# Fitting a minibinder to mycothiol acetyltransferase

The target is mycothiol acetyltransferase from Actinomycetes: MTGRPERSRPPERPEQSGISVIRRPGRDLSDRDGLAVLLTAYPLQTQAEKGEAVADAGGLPERYRAEILDPGTAFATDVVLLALRGDAPVGCLVVTAPVDGRSEIKRLWTDPALRGLGIASSLVGAALAHAAESGLSTVRLSVWNWRTGAIALYERLGFTVTDPWDERDRLVYLQSTVSPAGRGPEQE

The starting binder has 65 residues: DEELRELLEKYSGAEFSEEQFRIFKAIYELFREKYEKNGKEFTFEEFFRTNQRAILASLGIADLQ

In silico complex, binder last:
Amino acid sequence: MTGRPERSRPPERPEQSGISVIRRPGRDLSDRDGLAVLLTAYPLQTQAEKGEAVADAGGLPERYRAEILDPGTAFATDVVLLALRGDAPVGCLVVTAPVDGRSEIKRLWTDPALRGLGIASSLVGAALAHAAESGLSTVRLSVWNWRTGAIALYERLGFTVTDPWDERDRLVYLQSTVSPAGRGPEQE
Amino acid sequence: DEELRELLEKYSGAEFSEEQFRIFKAIYELFREKYEKNGKEFTFEEFFRTNQRAILASLGIADLQ
């Protein structure tokens, strides 16, 4: 007796992770996005990891303070990606406006209590999808050399280590070549 | 600032390490400056209520008690 397999349709993708990633053009940022709070956590953690922990917000480098105080101006030409758990922001990154077909990922931060849920993968994957949709040729980033988990993640997502493009110390530089999504007929 | 820590503990229902409190204080002070630059009134209650989920995420707390 071989019944015809009734392929039971799986339920519509259940929200198993509860994590979604949304895009915000920098000019459309609002205080309700929670980005300024996450942008404060990022450089505080970075400074502490460097052994240069700051006692208060006044000790943060000016570029971070400017981004926190007015992210809409600081990222006006960029795209911000936010990871949400429900309506709670749990991670972010910034994709810069392209220059000569290249963009940079910066300010990747995820909630440390939620490690292991693939939030960083989702954010970087969304950044690569955005780049492909935008016709970019290259996405680049730099990451502190002690962040070995982040480096491993980027390599798993197709980034490769490259020569530096600036003079900062203790960074690893990586890039990914992006296939333009909107160019020509379907290619192999 | 002991008063600020007491407010944070009161509104969150949790206790925080010195490192967590240092991060929170930095966020609080930057937001106070941000509100003042925009001519907005700044109170702990409104700041925490509006930003609670992002604040707790920044401190590494998965749940609020």

The site is a largely nonpolar patch formed by target A36, V37, T40, L44, A57 and I68, bordered by charged D31, R32 and R65. The binder lays helix 2 across this patch, while its helix 3 meets target V37. Every structure and binding verdict here comes from computation, and none has been measured. Swaps always name binder residues.

## Helix 2 and the loop after it

Problem: How does L30A/F31H compare with the starting design in affinity?

Solution: It is predicted to fall short. Binder L30 originally rests on target T40, A57 and I68, and binder F31 on target A36 and V37. The variant cannot be placed reliably, so its contacts are unknown. Lost nonpolar surface is a plausible cost, but neither swap can be singled out.

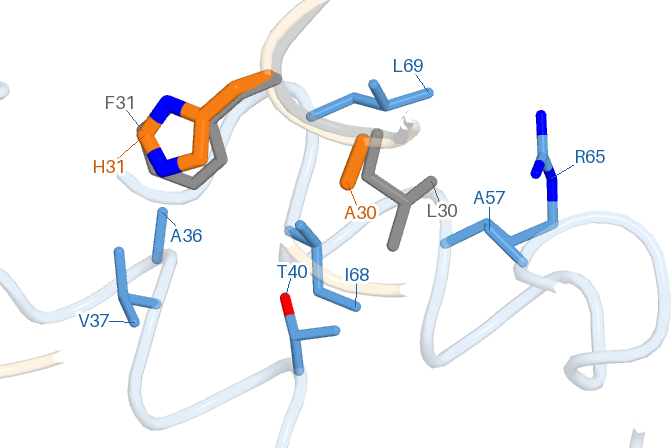
L30A/F31H laid onto the earlier pose, with old side chains gray, new ones orange and target residues, including V37, T40 and I68, blue. Here and below, any dashes link polar atoms that lie close in one sampled model; some don't hold up in repeat predictions, and the text doesn't count them.

Problem: What is the effect of A26I on binding?

Solution: Positive, by prediction. Alanine touches target L44 and A57; isoleucine keeps these and reaches target V54 and D56, probably filling space that a methyl group leaves open. This variant becomes the running best.

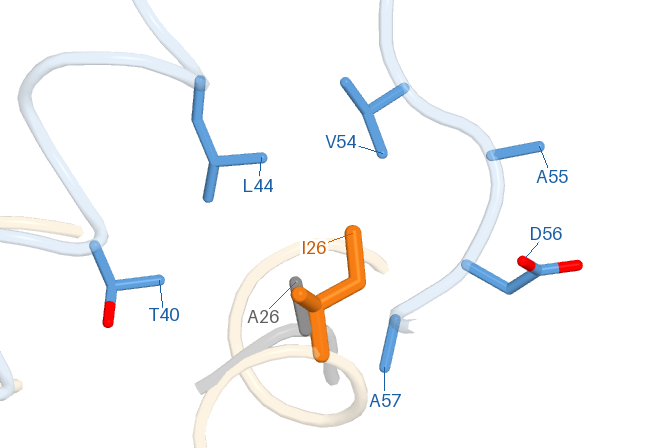
A26I beside target L44, V54, D56 and A57.

Problem: True or false: against the running best, I26T/F31A changes binding very little.

Solution: False; predicted binding deteriorates. The smaller, polar threonine gives up target V54 and D56, while alanine keeps no lasting contact where the ring covered target A36 and V37. Both swaps remove nonpolar surface, and either could be responsible.

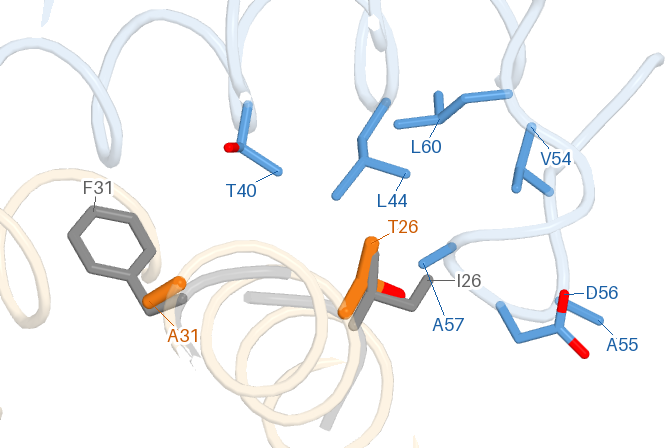
I26T/F31A with target L44, V54, D56 and A57.

Problem: How does binding shift, if at all, with K40R?

Solution: It shifts upward in the model. Lysine and arginine in this binder loop both form a salt bridge with target D31. Arginine's broad charged group may hold the carboxylate better, though binder L64 also gains contact with target P112, so the cause is uncertain. K40R is carried forward.

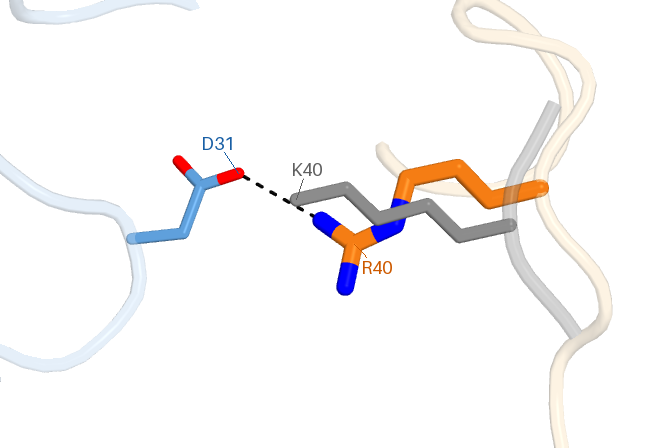
K40R beside target D31.

Problem: How does I26L compare with the running best?

Solution: Its predicted affinity falls far short. Leucine keeps target V54, D56 and A57 but loses L44, and the binder's L64 leaves target Q45 and P112. Since leucine and isoleucine are the same size, the position of the branch appears to matter.

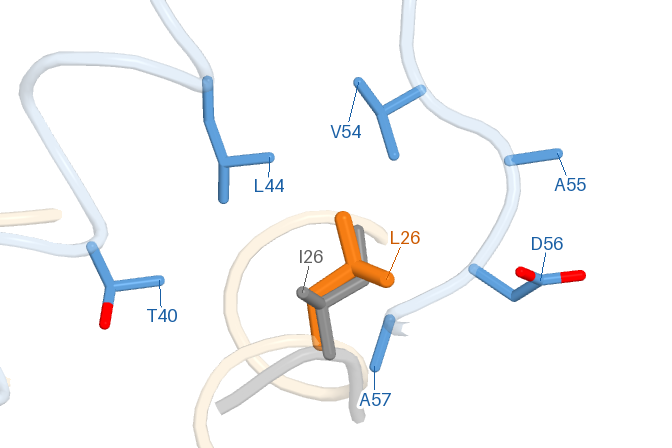
I26L with target L44, V54, D56 and A57.

## Helix 3 and the neighboring face of helix 2

Problem: What is the effect of A57G/S58A on binding?

Solution: Strongly positive, as computed. On helix 3, alanine 57 leans on target D111, whereas glycine only grazes target W109, D111 and P112. At binder position 58, serine and alanine both brush target V37, A41 and W109. Elsewhere, binder E46 gains a salt bridge with target R32. Shedding a methyl and a hydroxyl may let the helix settle more comfortably, but this step cannot divide the credit. Both swaps join the running best.

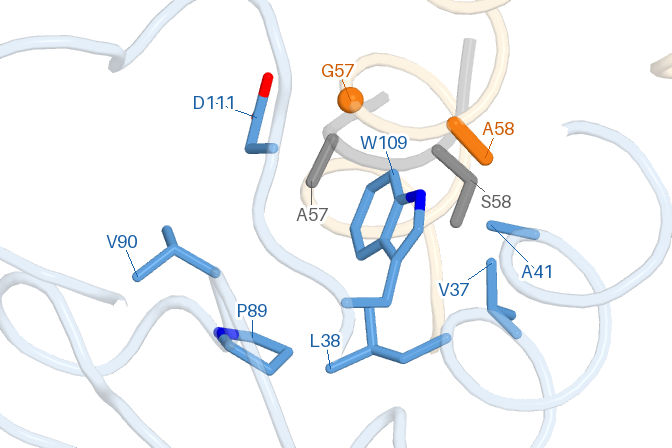
A57G/S58A near target V37, A41, W109 and D111.

Problem: True or false: T50D changes binding very little.

Solution: True, in the prediction. Threonine on helix 3 lies against target R32 and hydrogen-bonds to it; aspartate makes a salt bridge instead. The added attraction may be offset by the cost of stripping water from a charge. The binder keeps T50.

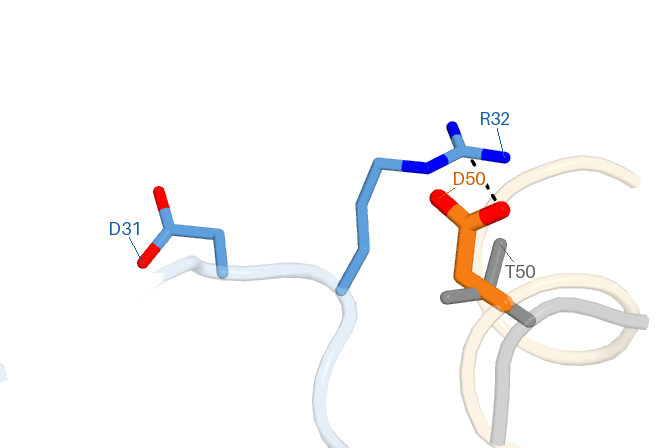
T50D beside target D31 and R32.

Problem: Which way, if any, does I27Y/T50N move binding?

Solution: Predicted binding shifts sharply downward. Tyrosine on helix 2 retains isoleucine's contacts with target V37 and T40, adds L44 and hydrogen-bonds to the target backbone at A41. However, asparagine lets go of target R32, and binder I61 loses target A41. The ring may crowd the interface, or the loss at R32 may matter; new contacts alone guarantee nothing.

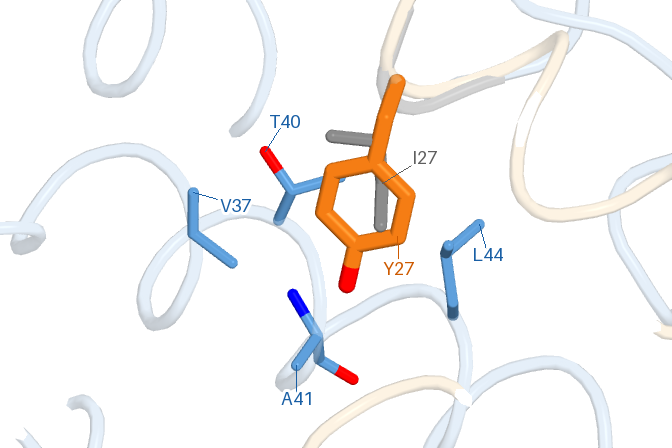
I27Y among target V37, T40, A41 and L44.

Problem: How does I27E compare with the running best in affinity?

Solution: It is expected to be much weaker. Glutamate still lies against target V37 and T40, but brings a charge with no positive partner there, which is probably costly to bury. Binder K34 also loses its hydrogen bond to the backbone of target L69.

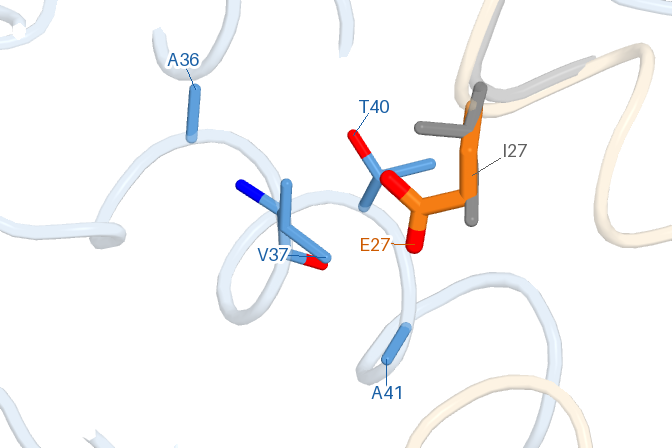
I27E with target A36, V37, T40 and A41.

Problem: What does L30T do to binding?

Solution: Neutral is the prediction. Leucine on helix 2 reaches target A57, R65 and I68, while threonine reaches only I68. Binder I26 picks up target L60, which may compensate, though the contacts do not fully explain the tolerance. The running best keeps L30.

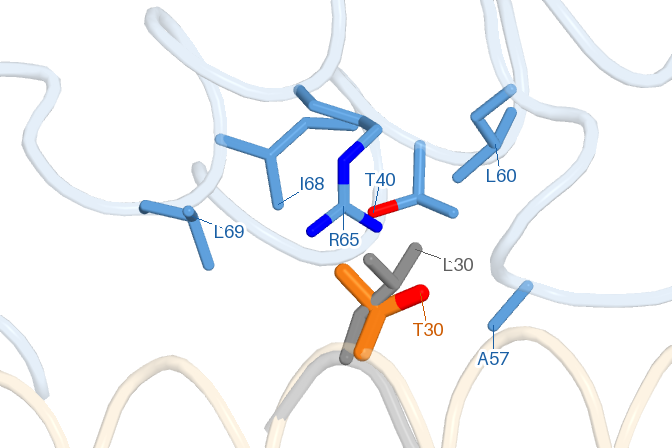
L30T near target A57, L60, R65 and I68.

## Around target V37 and the rim

Problem: True or false: T50Y/N51Y makes little difference to binding.

Solution: False; modelled binding deteriorates greatly. On helix 3, Y50 preserves the hydrogen bond to target R32, while position 51 trades target V37 for a hydrogen bond to target D31. The binder shifts, and its F31 leaves target A36 and V37. The paired rings may be too bulky for the earlier seating.

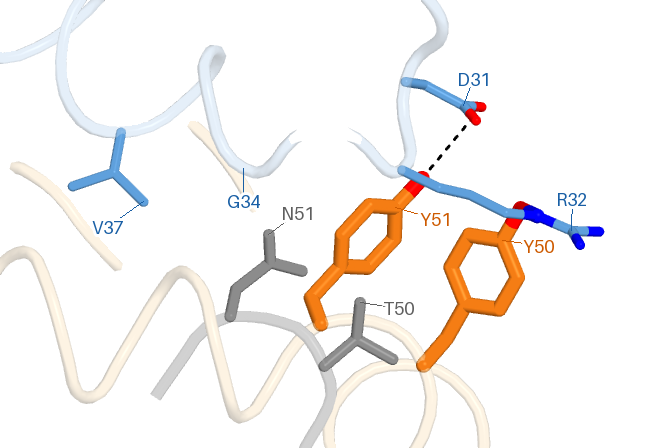
T50Y/N51Y with target D31, R32, G34 and V37.

Problem: How does binding shift, if at all, with A58L?

Solution: It drops steeply in the model. Alanine sits lightly by target V37, A41 and W109, whereas leucine presses on A41. Binder I61 loses that same target residue, and binder L64 loses target Q45 and P112. The larger side chain seems to lift the end of helix 3 away.

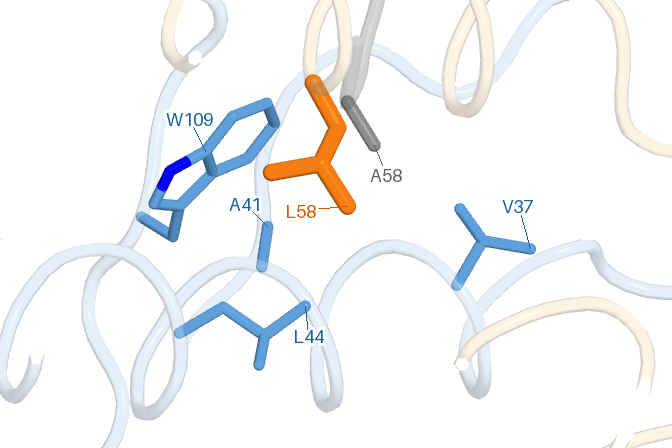
A58L beside target V37, A41, L44 and W109.

Problem: How does T50Y/A54W measure up to the running best?

Solution: It falls far below it in predicted affinity. Binder A54 rests on target V37; tryptophan extends to target R32 and G34 as well, while binder Y50 holds R32 only through a backbone hydrogen bond. The binder moves, pulling its I26 off target V54 and its F31 off target A36 and V37. Bulk on helix 3 plausibly unseats helix 2, though neither swap is isolated.

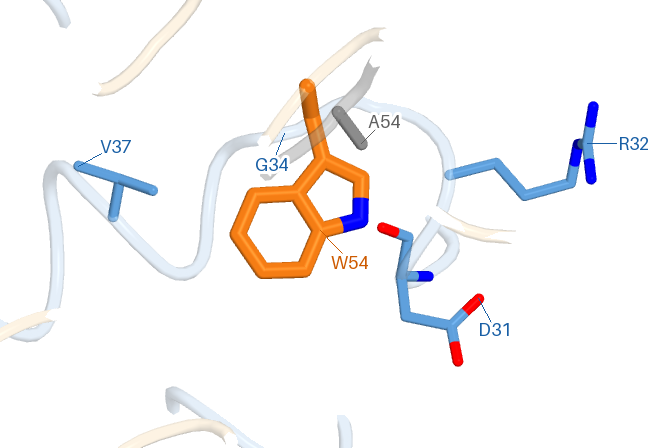
A54W with target D31, R32, G34 and V37, the old binder laid onto the new pose.

Problem: What is the effect of E29W?

Solution: Neutral, as computed. Glutamate and tryptophan alike only skim target A57. This helix 2 position apparently lies too far toward the edge for a large ring to find useful surface, and the swap is not kept.

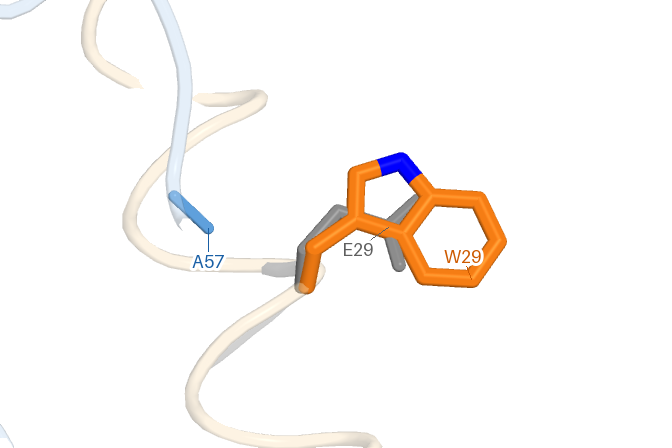
E29W near target A57.

Problem: True or false: F31I/A54F leaves binding nearly unchanged.

Solution: False; predicted binding is far worse. Isoleucine at 31 keeps target A36 but loses V37, while phenylalanine at 54 spreads from target V37 to G34 and P89. The salt bridge between binder E46 and target R32 disappears. Poorer coverage by helix 2, crowding under helix 3, or both could explain the result.

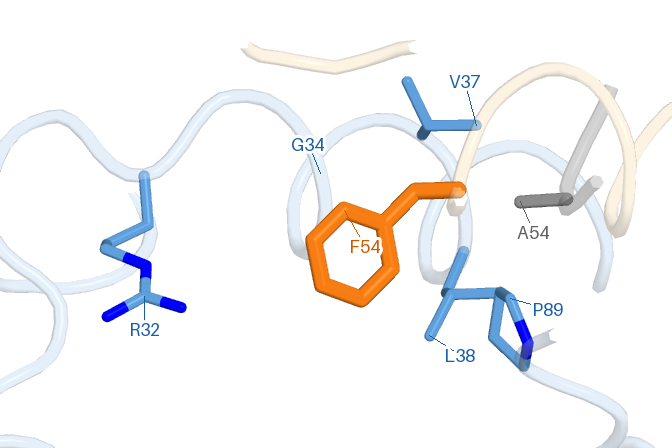
A54F among target R32, G34, V37 and P89.

Problem: How does binding respond, if at all, to F16V/T50E?

Solution: It is predicted to shift far downward. Binder loop position 16 has no consistent target contact with either side chain. Glutamate at 50 replaces the hydrogen bond to target R32 with a salt bridge, but binder E46 and R40 lose their bridges to target R32 and D31, respectively, even as polar contacts form elsewhere. The glutamates may compete for the arginine, or F16V may disturb the binder's fold; this step cannot tell which.

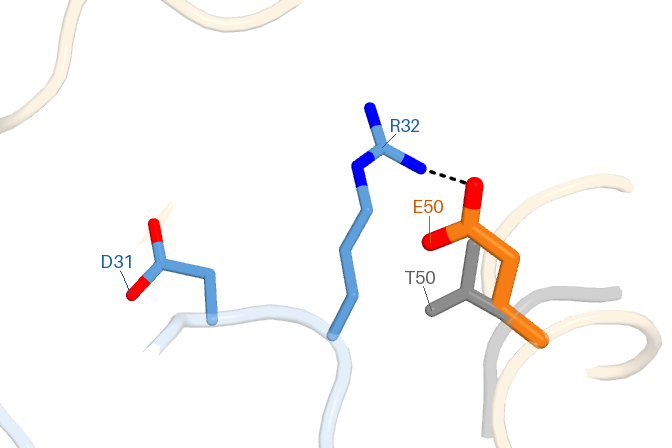
T50E beside target D31 and R32.

## The whole interface

The best design overall carries A26I/K40R/A57G/S58A and is predicted to bind far better than the start.

Its sequence is: DEELRELLEKYSGAEFSEEQFRIFKIIYELFREKYEKNGREFTFEEFFRTNQRAILGALGIADLQ

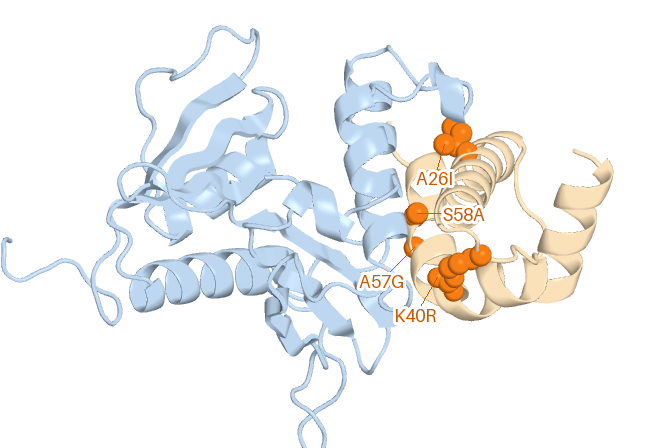
The final complex, with the target pale blue, the binder pale orange and side chains that differ from the start as orange spheres.

The predictions favor a nonpolar face on binder helix 2: isoleucine at 26 against target L44 and V54, isoleucine at 27 against target V37 and T40, and probably phenylalanine at 31 over target A36 and V37, although that position changes only in paired swaps. Binder position 30 tolerates threonine, and 29 tolerates tryptophan.

At the rim, they favor arginine over lysine at binder position 40, facing target D31. The best model also pairs binder K34 with target D31, binder E33 with target R65, and binder E46 with target R32. Threonine or aspartate at binder position 50 serves about equally beside that last arginine.

On helix 3, they favor small residues: glycine at 57 together with alanine at 58, and probably alanine at 54, with binder I61 and L64 left free to reach target Q45. They disfavor leucine at 26 or 58, a negative charge at 27, and the combinations that put aromatic rings at 27, 50, 51 or 54.